How does a small protein hold on to a helical surface that mixes oily and polar chemistry? The site considered here, on an EexN family lipoprotein from Undibacterium, presents aromatic and aliphatic side chains among amides, acids and lysines. A partner has to cover the nonpolar groups while making up for the water it strips from the polar ones.

The target sequence is: MKNTKQILKHLLLLTIASIAACSKPYEPKTIKYYAEHIAEAKLLVDKCVPQREKIVGYVNTPQGLDCNNAIEAYQNDQWDQYQKKLQESVNKFKRPFVAPK

The starting design, a helical minibinder of 93 residues, is: SERQRLQLQILLQIQQQIRVEQQRGMQVPQAHQRATAALVAKLQRGEALTAEEDAEFLRIIDTQFKLDDLADEMRDARVAALVRSIQGGPPNQ

A model of the two together, with the target as the first chain:
């Protein structure tokens, strides 16, 4: 007969592992990851910025690191888009004028 | 005129880029901001720029591209500082 106490421990460990697998430790993604997944970065920024202001020490948690990385990538993308749009407008302005024949 | 609309569009984009650069901690010269705003105001009134103001418009563009280059260098320095802080570098405060 199997030890009932040991069977219960294994069932409890399986239950904890299932919960932990569904809520496994938060692994922050990198700035590079978010730079390649800007839509995901934007969605996270919208959710996590209010949390940053409400939670003491948030920046020191995995969630806070993830948030800061997404913010950095999203701001860099916005920065690059503004620079690109400016360059395109300047190029359009400086394009040679072709007079009608 | 189409030229005036493009000039205004460019200056408004420059103003937006200045705000982004300032938000990222960059010092943007006040003279550049004032010159840009003055030409925006004139073009928004529907007035064409004088020849002297057209030259200023081109100088504003050149200045903004130099600011953008500096901003890119600052971004590279921030990434390097982040790498050092992961390796146990000194705290920012």
């Amino acid at each position: 007969m199997k030890n009932t106490k040991q069977i219960l421990k294994h069932l409890l460990l399986l239950t904890i592992a299932s919960i932990a697998a569904c809520s496994k430790p938060y692994e922050p993604k990198t700035i590079k990851y978010y730079a390649e997944h800007i839509a995901e970065a934007k969605l996270l920024v919208d959710k996590c910025v209010p949390q940053r202001e409400k939670i003491v020490g948030y920046v020191n948690t995995p969630q806070g690191l993830d948030c800061n990385n997404a913010i950095e990538a999203y701001q860099n993308d916005q920065w690059d888009q503004y620079q690109k749009k400016l360059q395109e407008s300047v190029n359009k302005f400086k394009r040679p004028f072709v007079a009608p024949k | 005129s189409e030229r005036q609309r493009l000039q205004l569009q460019i200056l408004l984009q420059i103003q937006q880029q200045i705000r982004v650069e300032q938000q990222r901690g960059m010092q943007v010269p006040q003279a550049h901001q004032r010159a840009t705003a003055a030409l925006v105001a004139k073009l928004q009134r529907g007035e064409a720029l004088t020849a002297e103001e057209d030259a200023e418009f081109l100088r504003i563009i050149d200045t903004q591209f130099k600011l953008d280059d500096l901003a890119d260098e600052m971004r590279d320095a921030r990434v390097a500082a982040l790498v050092r802080s992961i390796q146990g570098g000194p705290p920012n405060q």

The binder meets the target with its first and third helices. Every structure and outcome below comes from computation, with nothing measured at the bench. Each variant is built from the best design so far, the incumbent, and ranked against it. Substitutions are always in the binder.

We begin in the third helix by changing aspartate 68 to glutamate. The aspartate only grazes the target's Gln83 and Leu86. This variant ranks better and becomes the incumbent. Glu68 lies against the target's Trp79, and since the charge is unchanged, the likely benefit is the extra methylene, which lets the side chain reach the indole ring.

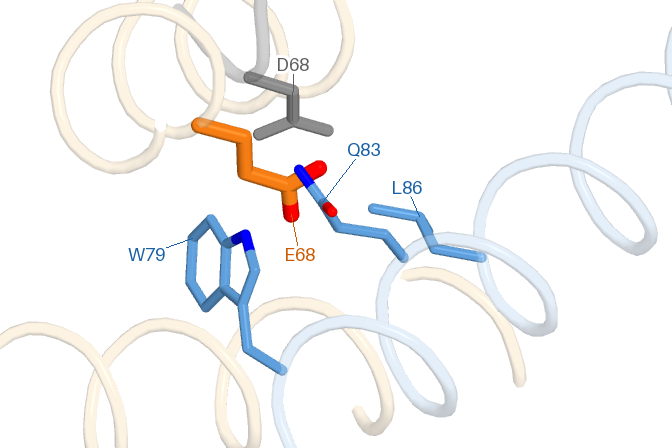
Aspartate 68 to glutamate beside the target's Trp79, Gln83 and Leu86, with the old side chain gray, the new one orange and target residues blue. The close-ups each come from a single predicted structure, whose polar contacts are dashed; the text counts only contacts that most of the models share.

Two substitutions in the first helix come together: leucine 6 to lysine and glutamate 21 to lysine. Leu6 rests on the target's Lys92 and Phe93, and Glu21 on its Trp79. The pair ranks worse, with no reliable placement on the target. Putting a cation next to the target's Lys92 could be costly, but the two effects cannot be separated.

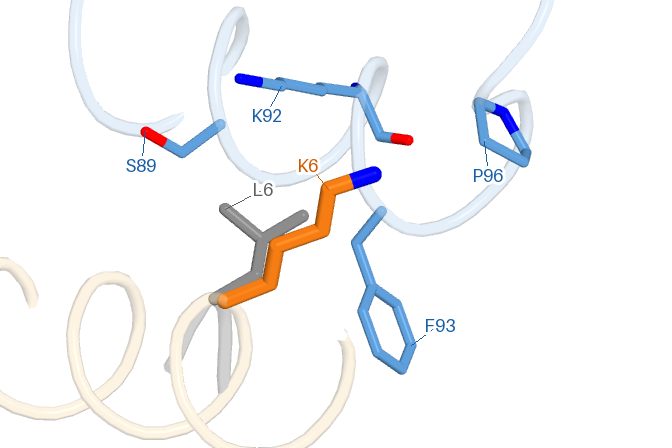
Leucine 6 to lysine, overlaid on the earlier pose, with the target's Ser89, Lys92, Phe93 and Pro96.

In the third helix, Arg75 lies along the target's Asn76 and forms a salt bridge with its Asp80. Changing arginine 75 to valine gives a variant that ranks far worse, and its position on the target is uncertain. Valine has neither the reach nor the charge to pair with that aspartate, which probably explains the loss.

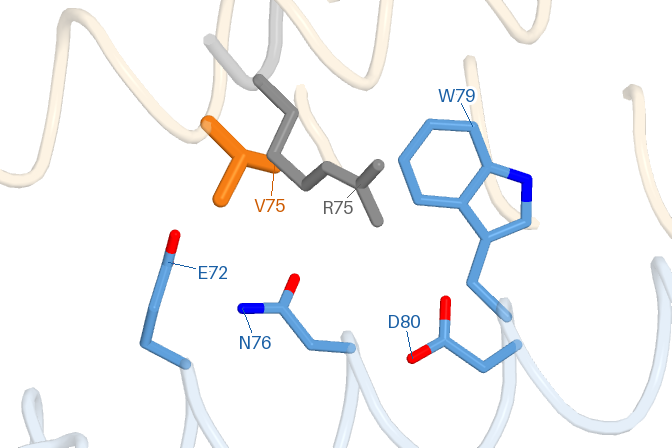
Arginine 75 to valine near the target's Glu72, Asn76, Trp79 and Asp80.

Next comes isoleucine 14 to tryptophan, at a first-helix position that touches the target's Leu86. It ranks far worse and yields no dependable model of the complex. Both residues are hydrophobic, so size and shape are the likely trouble: an indole may not fit where isoleucine does.

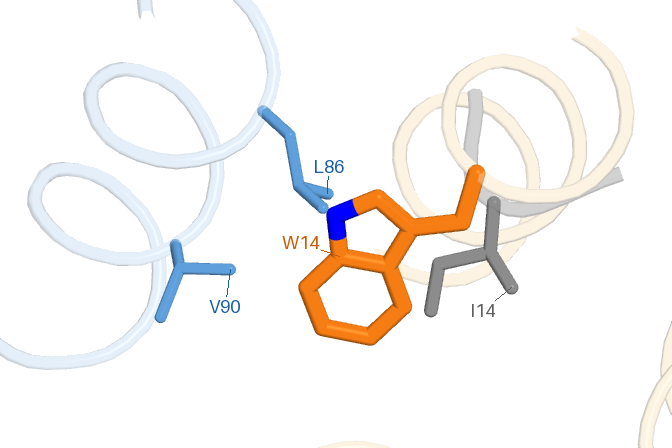
Isoleucine 14 to tryptophan, overlaid on the earlier pose, with the target's Leu86 and Val90.

Ile61, in the third helix, sits against the target's Val90. With isoleucine 61 to arginine, the design ranks far worse and has no settled docking arrangement. A charged guanidinium is presumably a poor partner for valine, and the target's nearby Lys94 may repel it.

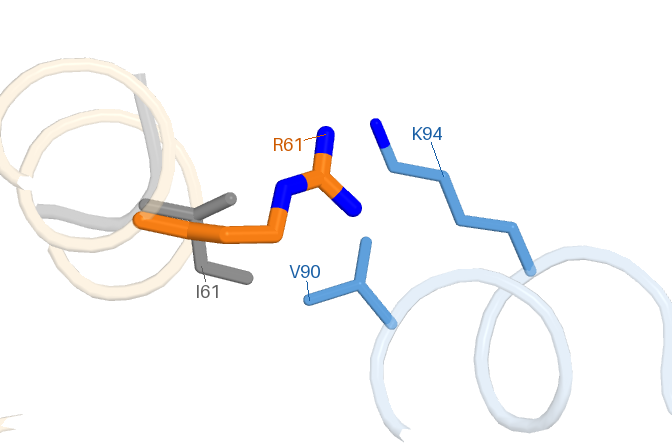
Isoleucine 61 to arginine, overlaid on the earlier pose, with the target's Val90 and Lys94.

One helical turn away, phenylalanine 57 to methionine replaces a ring that contacts the target's Phe93. The variant ranks far worse, and its contacts cannot be read with confidence. Methionine is also nonpolar, which suggests that the flat, rigid ring supplies a fit that a flexible chain cannot.

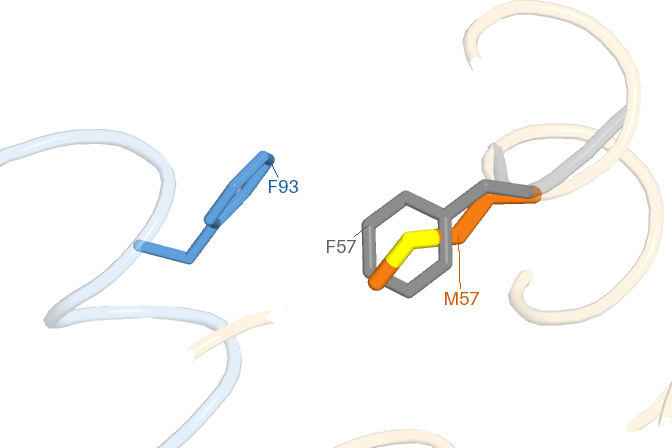
Phenylalanine 57 to methionine, overlaid on the earlier pose, with the target's Phe93.

In the first helix, Gln16 both leans on the target's Tyr82 and hydrogen bonds to it. Changing glutamine 16 to glycine ranks worse and leaves the binding geometry in doubt. Glycine removes the side chain and also tends to destabilize helices, so either effect could be responsible.

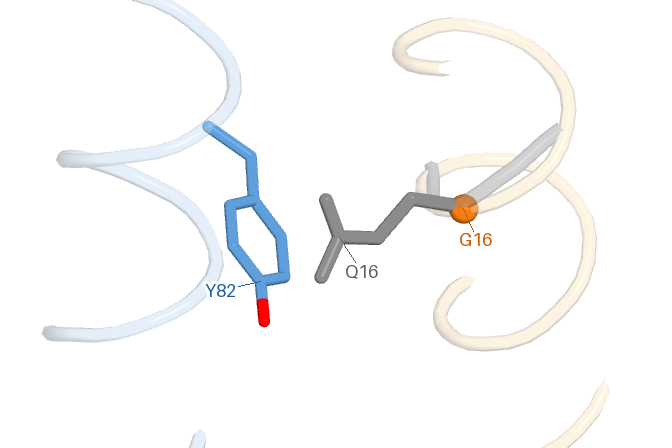
Glutamine 16 to glycine, overlaid on the earlier pose, with the target's Tyr82.

Aspartate 72 to asparagine alters a third-helix residue that hydrogen bonds to the target's Trp79 and Gln83. This variant ranks better and is carried forward. Asn72 keeps both partners, so the contacts alone do not explain the gain. A plausible reason is that a neutral amide is cheaper to withdraw from water than a carboxylate.

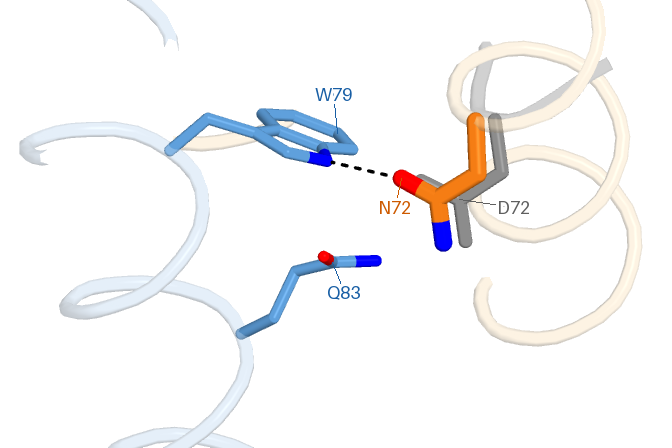
Aspartate 72 to asparagine with the target's Trp79 and Gln83.

Now take glutamate 21 to glutamine, where the old side chain rests on the target's Trp79. The result ranks better and takes over as incumbent. Gln21 stays on the ring, and its surroundings adjust. Binder Gln16 regains a hydrogen bond to the target's Tyr82, binder Gln17 trades packing on that tyrosine for a hydrogen bond to its backbone, and binder Ile86 meets the target's Leu65. Again, a neutral amide seems to suit the neighborhood of the indole better than an acid.

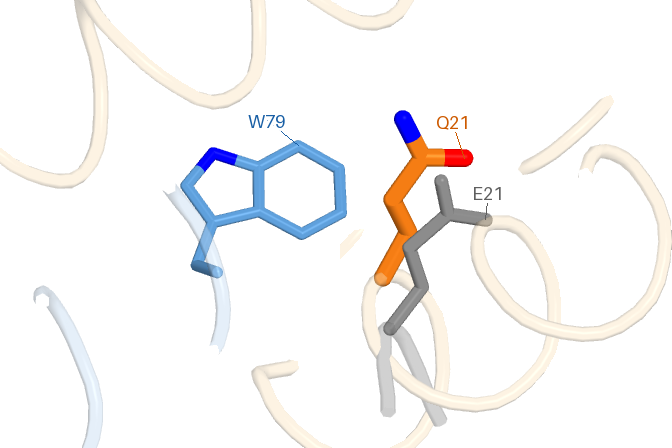
Glutamate 21 to glutamine against the target's Trp79.

Besides bonding to the backbone of the target's Tyr82, the binder's Gln17 touches the target's Trp79. Changing glutamine 17 to aspartate ranks far worse, with no trustworthy pose. The shorter side chain may miss the backbone, and it adds negative charge to a binder that already carries Glu68 and Asp69, which may be more than this region tolerates.

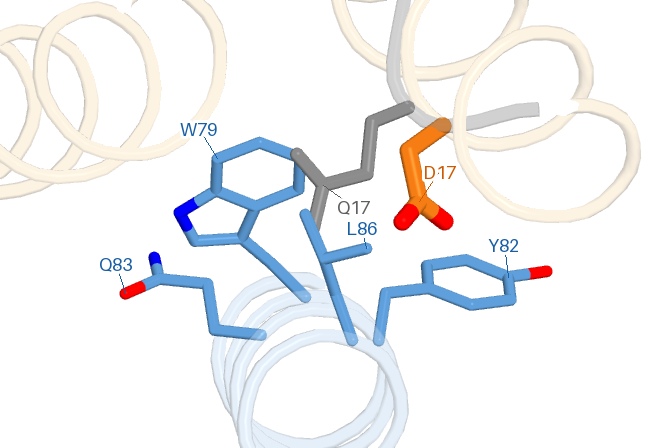
Glutamine 17 to aspartate, overlaid on the earlier pose, with the target's Trp79, Tyr82, Gln83 and Leu86.

Another variant combines arginine 24 to aspartate with isoleucine 86 to asparagine. Arg24, in the first helix, forms a salt bridge with the target's Glu72, touches its Gln75 and hydrogen bonds to its Asn76. Ile86, in the third, contacts the target's Leu65. Together they rank far worse, and the complex is poorly defined. One substitution sets an acid against an acid and the other makes a nonpolar contact polar, so either could be at fault.

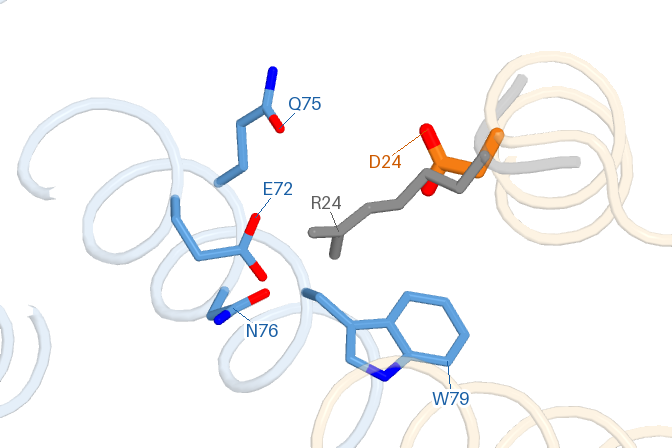
Arginine 24 to aspartate, overlaid on the earlier pose, with the target's Glu72, Gln75, Asn76 and Trp79.

Alanine 31 to aspartate falls in the second helix, where the alanine has no lasting contact with the target. It ranks worse. Asp31 makes no steady contact either, and although binder Gln17 now touches the target's Leu86, the interface offers no explanation. Aspartate's low helix propensity is one possibility.

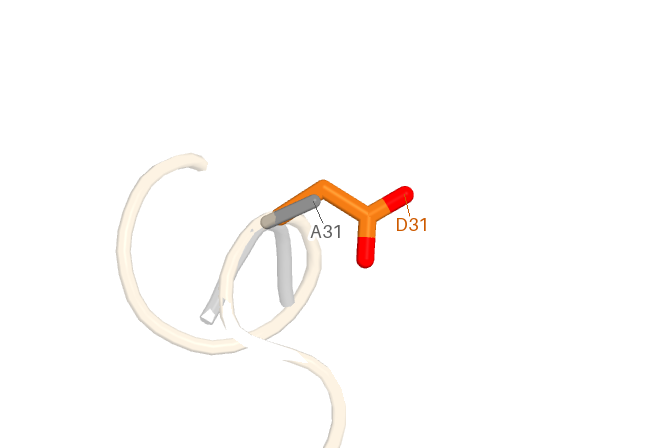
Arrangement around alanine 31 to aspartate, with no target residue close enough to draw.

Arginine 24 to histidine changes, on its own, the residue that engages the target's Glu72, Gln75 and Asn76. The variant ranks worse. His24 gives up those partners and settles on the target's Trp79, while binder Gln17 picks up the target's Leu86. The new packing apparently cannot replace the polar network that a long, positive side chain reaches.

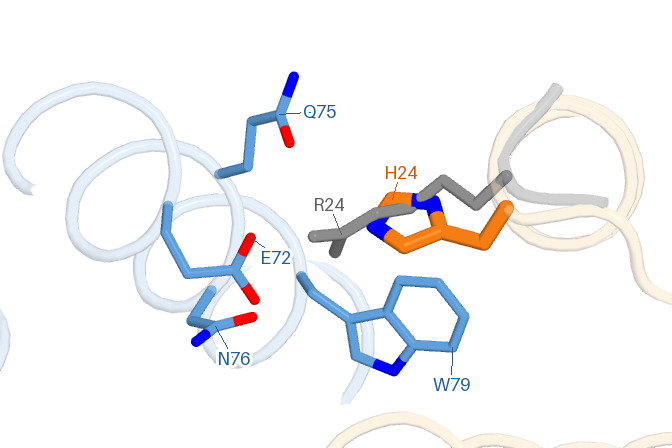
Arginine 24 to histidine with the target's Glu72, Gln75, Asn76 and Trp79.

Back in the third helix, glutamate 68 to asparagine is paired with aspartate 69 to alanine. Glu68 touches the target's Trp79 and Gln83, whereas Asp69 has no steady partner there. This variant ranks better, and both substitutions pass into the incumbent. Asn68 keeps the contact with Trp79, Ala69 stays clear of the target, and binder Gln17 adds packing on the target's Tyr82 and Leu86. Shedding negative charge may help, as may alanine's preference for helices, but neither substitution can be credited alone.

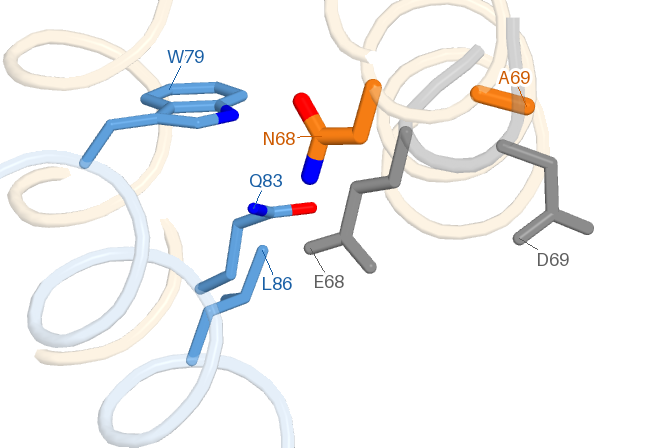
Glutamate 68 to asparagine and aspartate 69 to alanine, with the target's Trp79, Gln83 and Leu86.

Glutamine 17 to aspartate is now tried in this new background, where Gln17 touches the target's Trp79, Tyr82 and Leu86 and bonds to the tyrosine's backbone. It ranks about the same, and the incumbent stays. Asp17 retains only Trp79, and the hydrogen bonds from binder Gln16 to target Tyr82 and binder Arg24 to target Gln75 disappear. The contacts do not explain this tolerance, but with the acids at 68 and 69 gone, an acid at 17 may face less repulsion. The same substitution can fare very differently as other residues change.

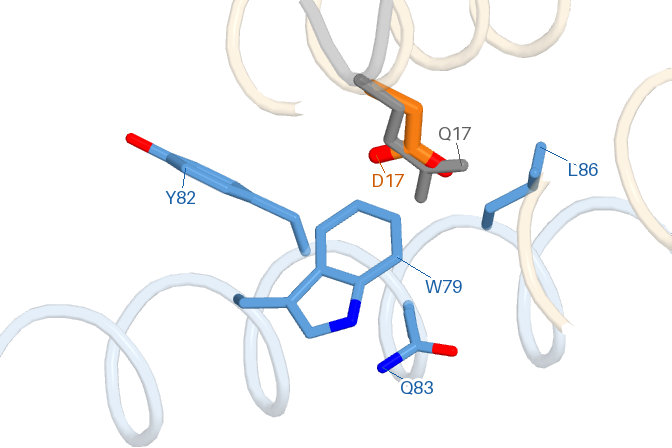
Glutamine 17 to aspartate with the target's Trp79, Tyr82, Gln83 and Leu86.

Arg84 lies in the third helix without a consistent target contact. Changing arginine 84 to alanine leaves the ranking essentially level, so it is not adopted. Ala84 also makes no steady contact, and binder Val79 loses touch with the target's Ile31 at no evident cost. This arginine probably contributes little to the interface.

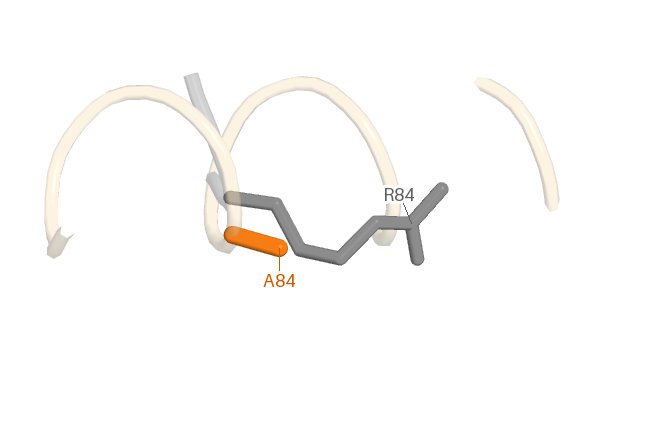
Arginine 84 to alanine, with no target residue near enough to be shown.

Asparagine 68 to aspartate restores the starting residue at a position now resting on the target's Trp79. It ranks worse. Asp68 contacts the target's Gln83 instead, and binder Gln17 loses its hydrogen bond to the backbone of target Tyr82. Glutamate and asparagine both reach the indole and both outrank aspartate in their comparisons, which suggests that this contact matters more than charge alone.

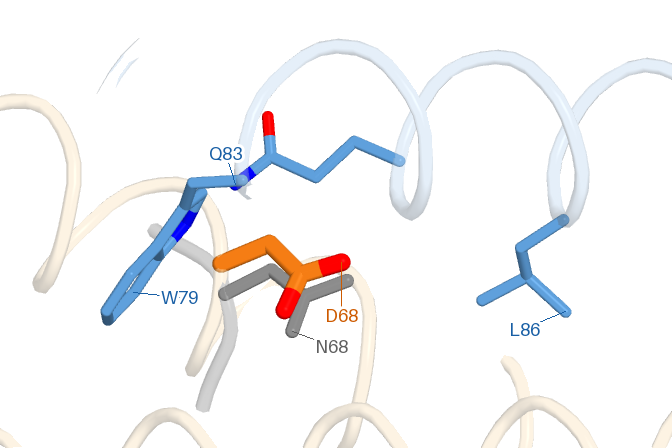
Asparagine 68 to aspartate with the target's Trp79, Gln83 and Leu86.

In the first helix, glutamine 9 to lysine replaces a hydrogen-bond partner of the target's Ser89. The two designs rank about equally, and the incumbent is kept. Lys9 merely brushes the serine, and the contact between binder Val79 and target Ile31 lapses. The hydrogen bond seems dispensable, perhaps because binder Gln13 also serves that serine.

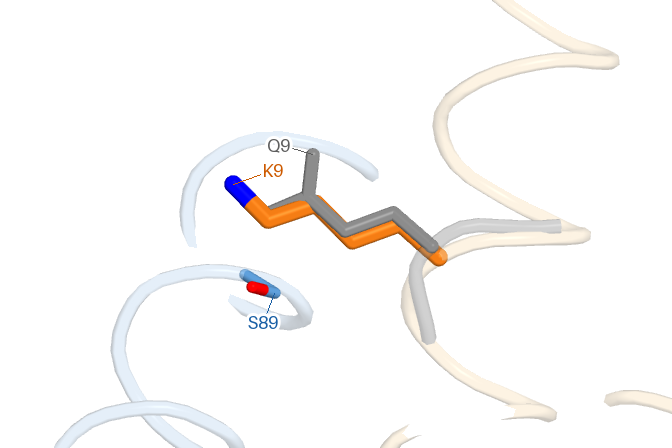
Glutamine 9 to lysine beside the target's Ser89.

Leucine 49 to phenylalanine changes a loop residue with no stable target contact. The ranking hardly moves, and the substitution is left behind. Phe49 likewise finds no partner. Binder Arg24 loses its hydrogen bond to target Gln75, and binder Val79 and Ile86 lose their contacts with target Ile31 and Leu65, which suggests that these interactions are marginal.

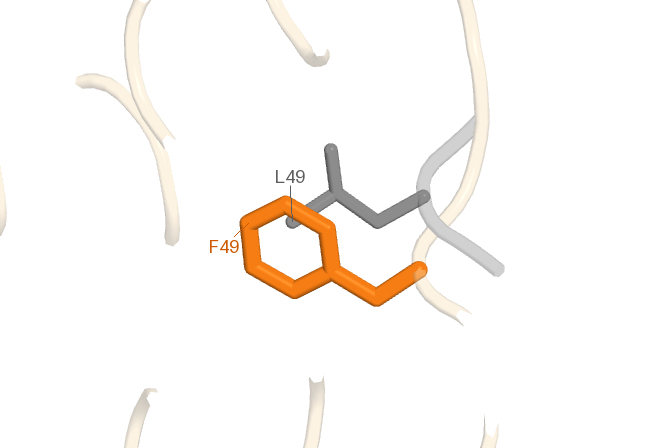
Leucine 49 to phenylalanine, with no target residue within drawing distance.

The best design overall is therefore the incumbent carrying Gln21, Asn68, Ala69 and Asn72. It ranks far better than the start, and its interface is predicted with confidence.

Its sequence is: SERQRLQLQILLQIQQQIRVQQQRGMQVPQAHQRATAALVAKLQRGEALTAEEDAEFLRIIDTQFKLNALANEMRDARVAALVRSIQGGPPNQ

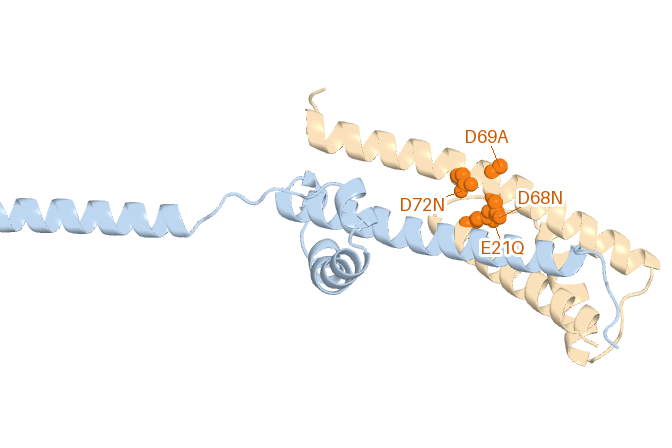
The final complex, with the target pale blue, the binder pale orange and the side chains that differ from the start as orange spheres.

What, then, does this target want? Around its Leu86, Val90 and Phe93, the predictions favor well-fitted hydrophobic side chains: isoleucine at binder positions 14 and 61 and an aromatic ring at 57. Binder Leu6, Ile10 and Phe65 complete that modelled patch. Extra bulk at 14, a charge at 61 and a flexible chain at 57 are all disfavored.

Around the target's Trp79, Tyr82 and Gln83, the predictions favor neutral amides that can both pack and hydrogen bond, with glutamine at binder positions 16 and 21 and asparagine at 68 and 72. Glutamine is also the safer choice at 17, where aspartate is tolerated in only one of the backgrounds tried. Every retained difference from the start removes an acid, so clustered carboxylates here are best avoided, as is glycine at 16.

Facing the target's Glu72 and Asp80, the predictions favor long, positive side chains, with binder Arg24 and Arg75 forming salt bridges and Arg78 adding another in the model. Binder positions 9, 49 and 84 appear more forgiving, although the aspartate at 31 warns that a residue can lower the ranking without steadily touching the target.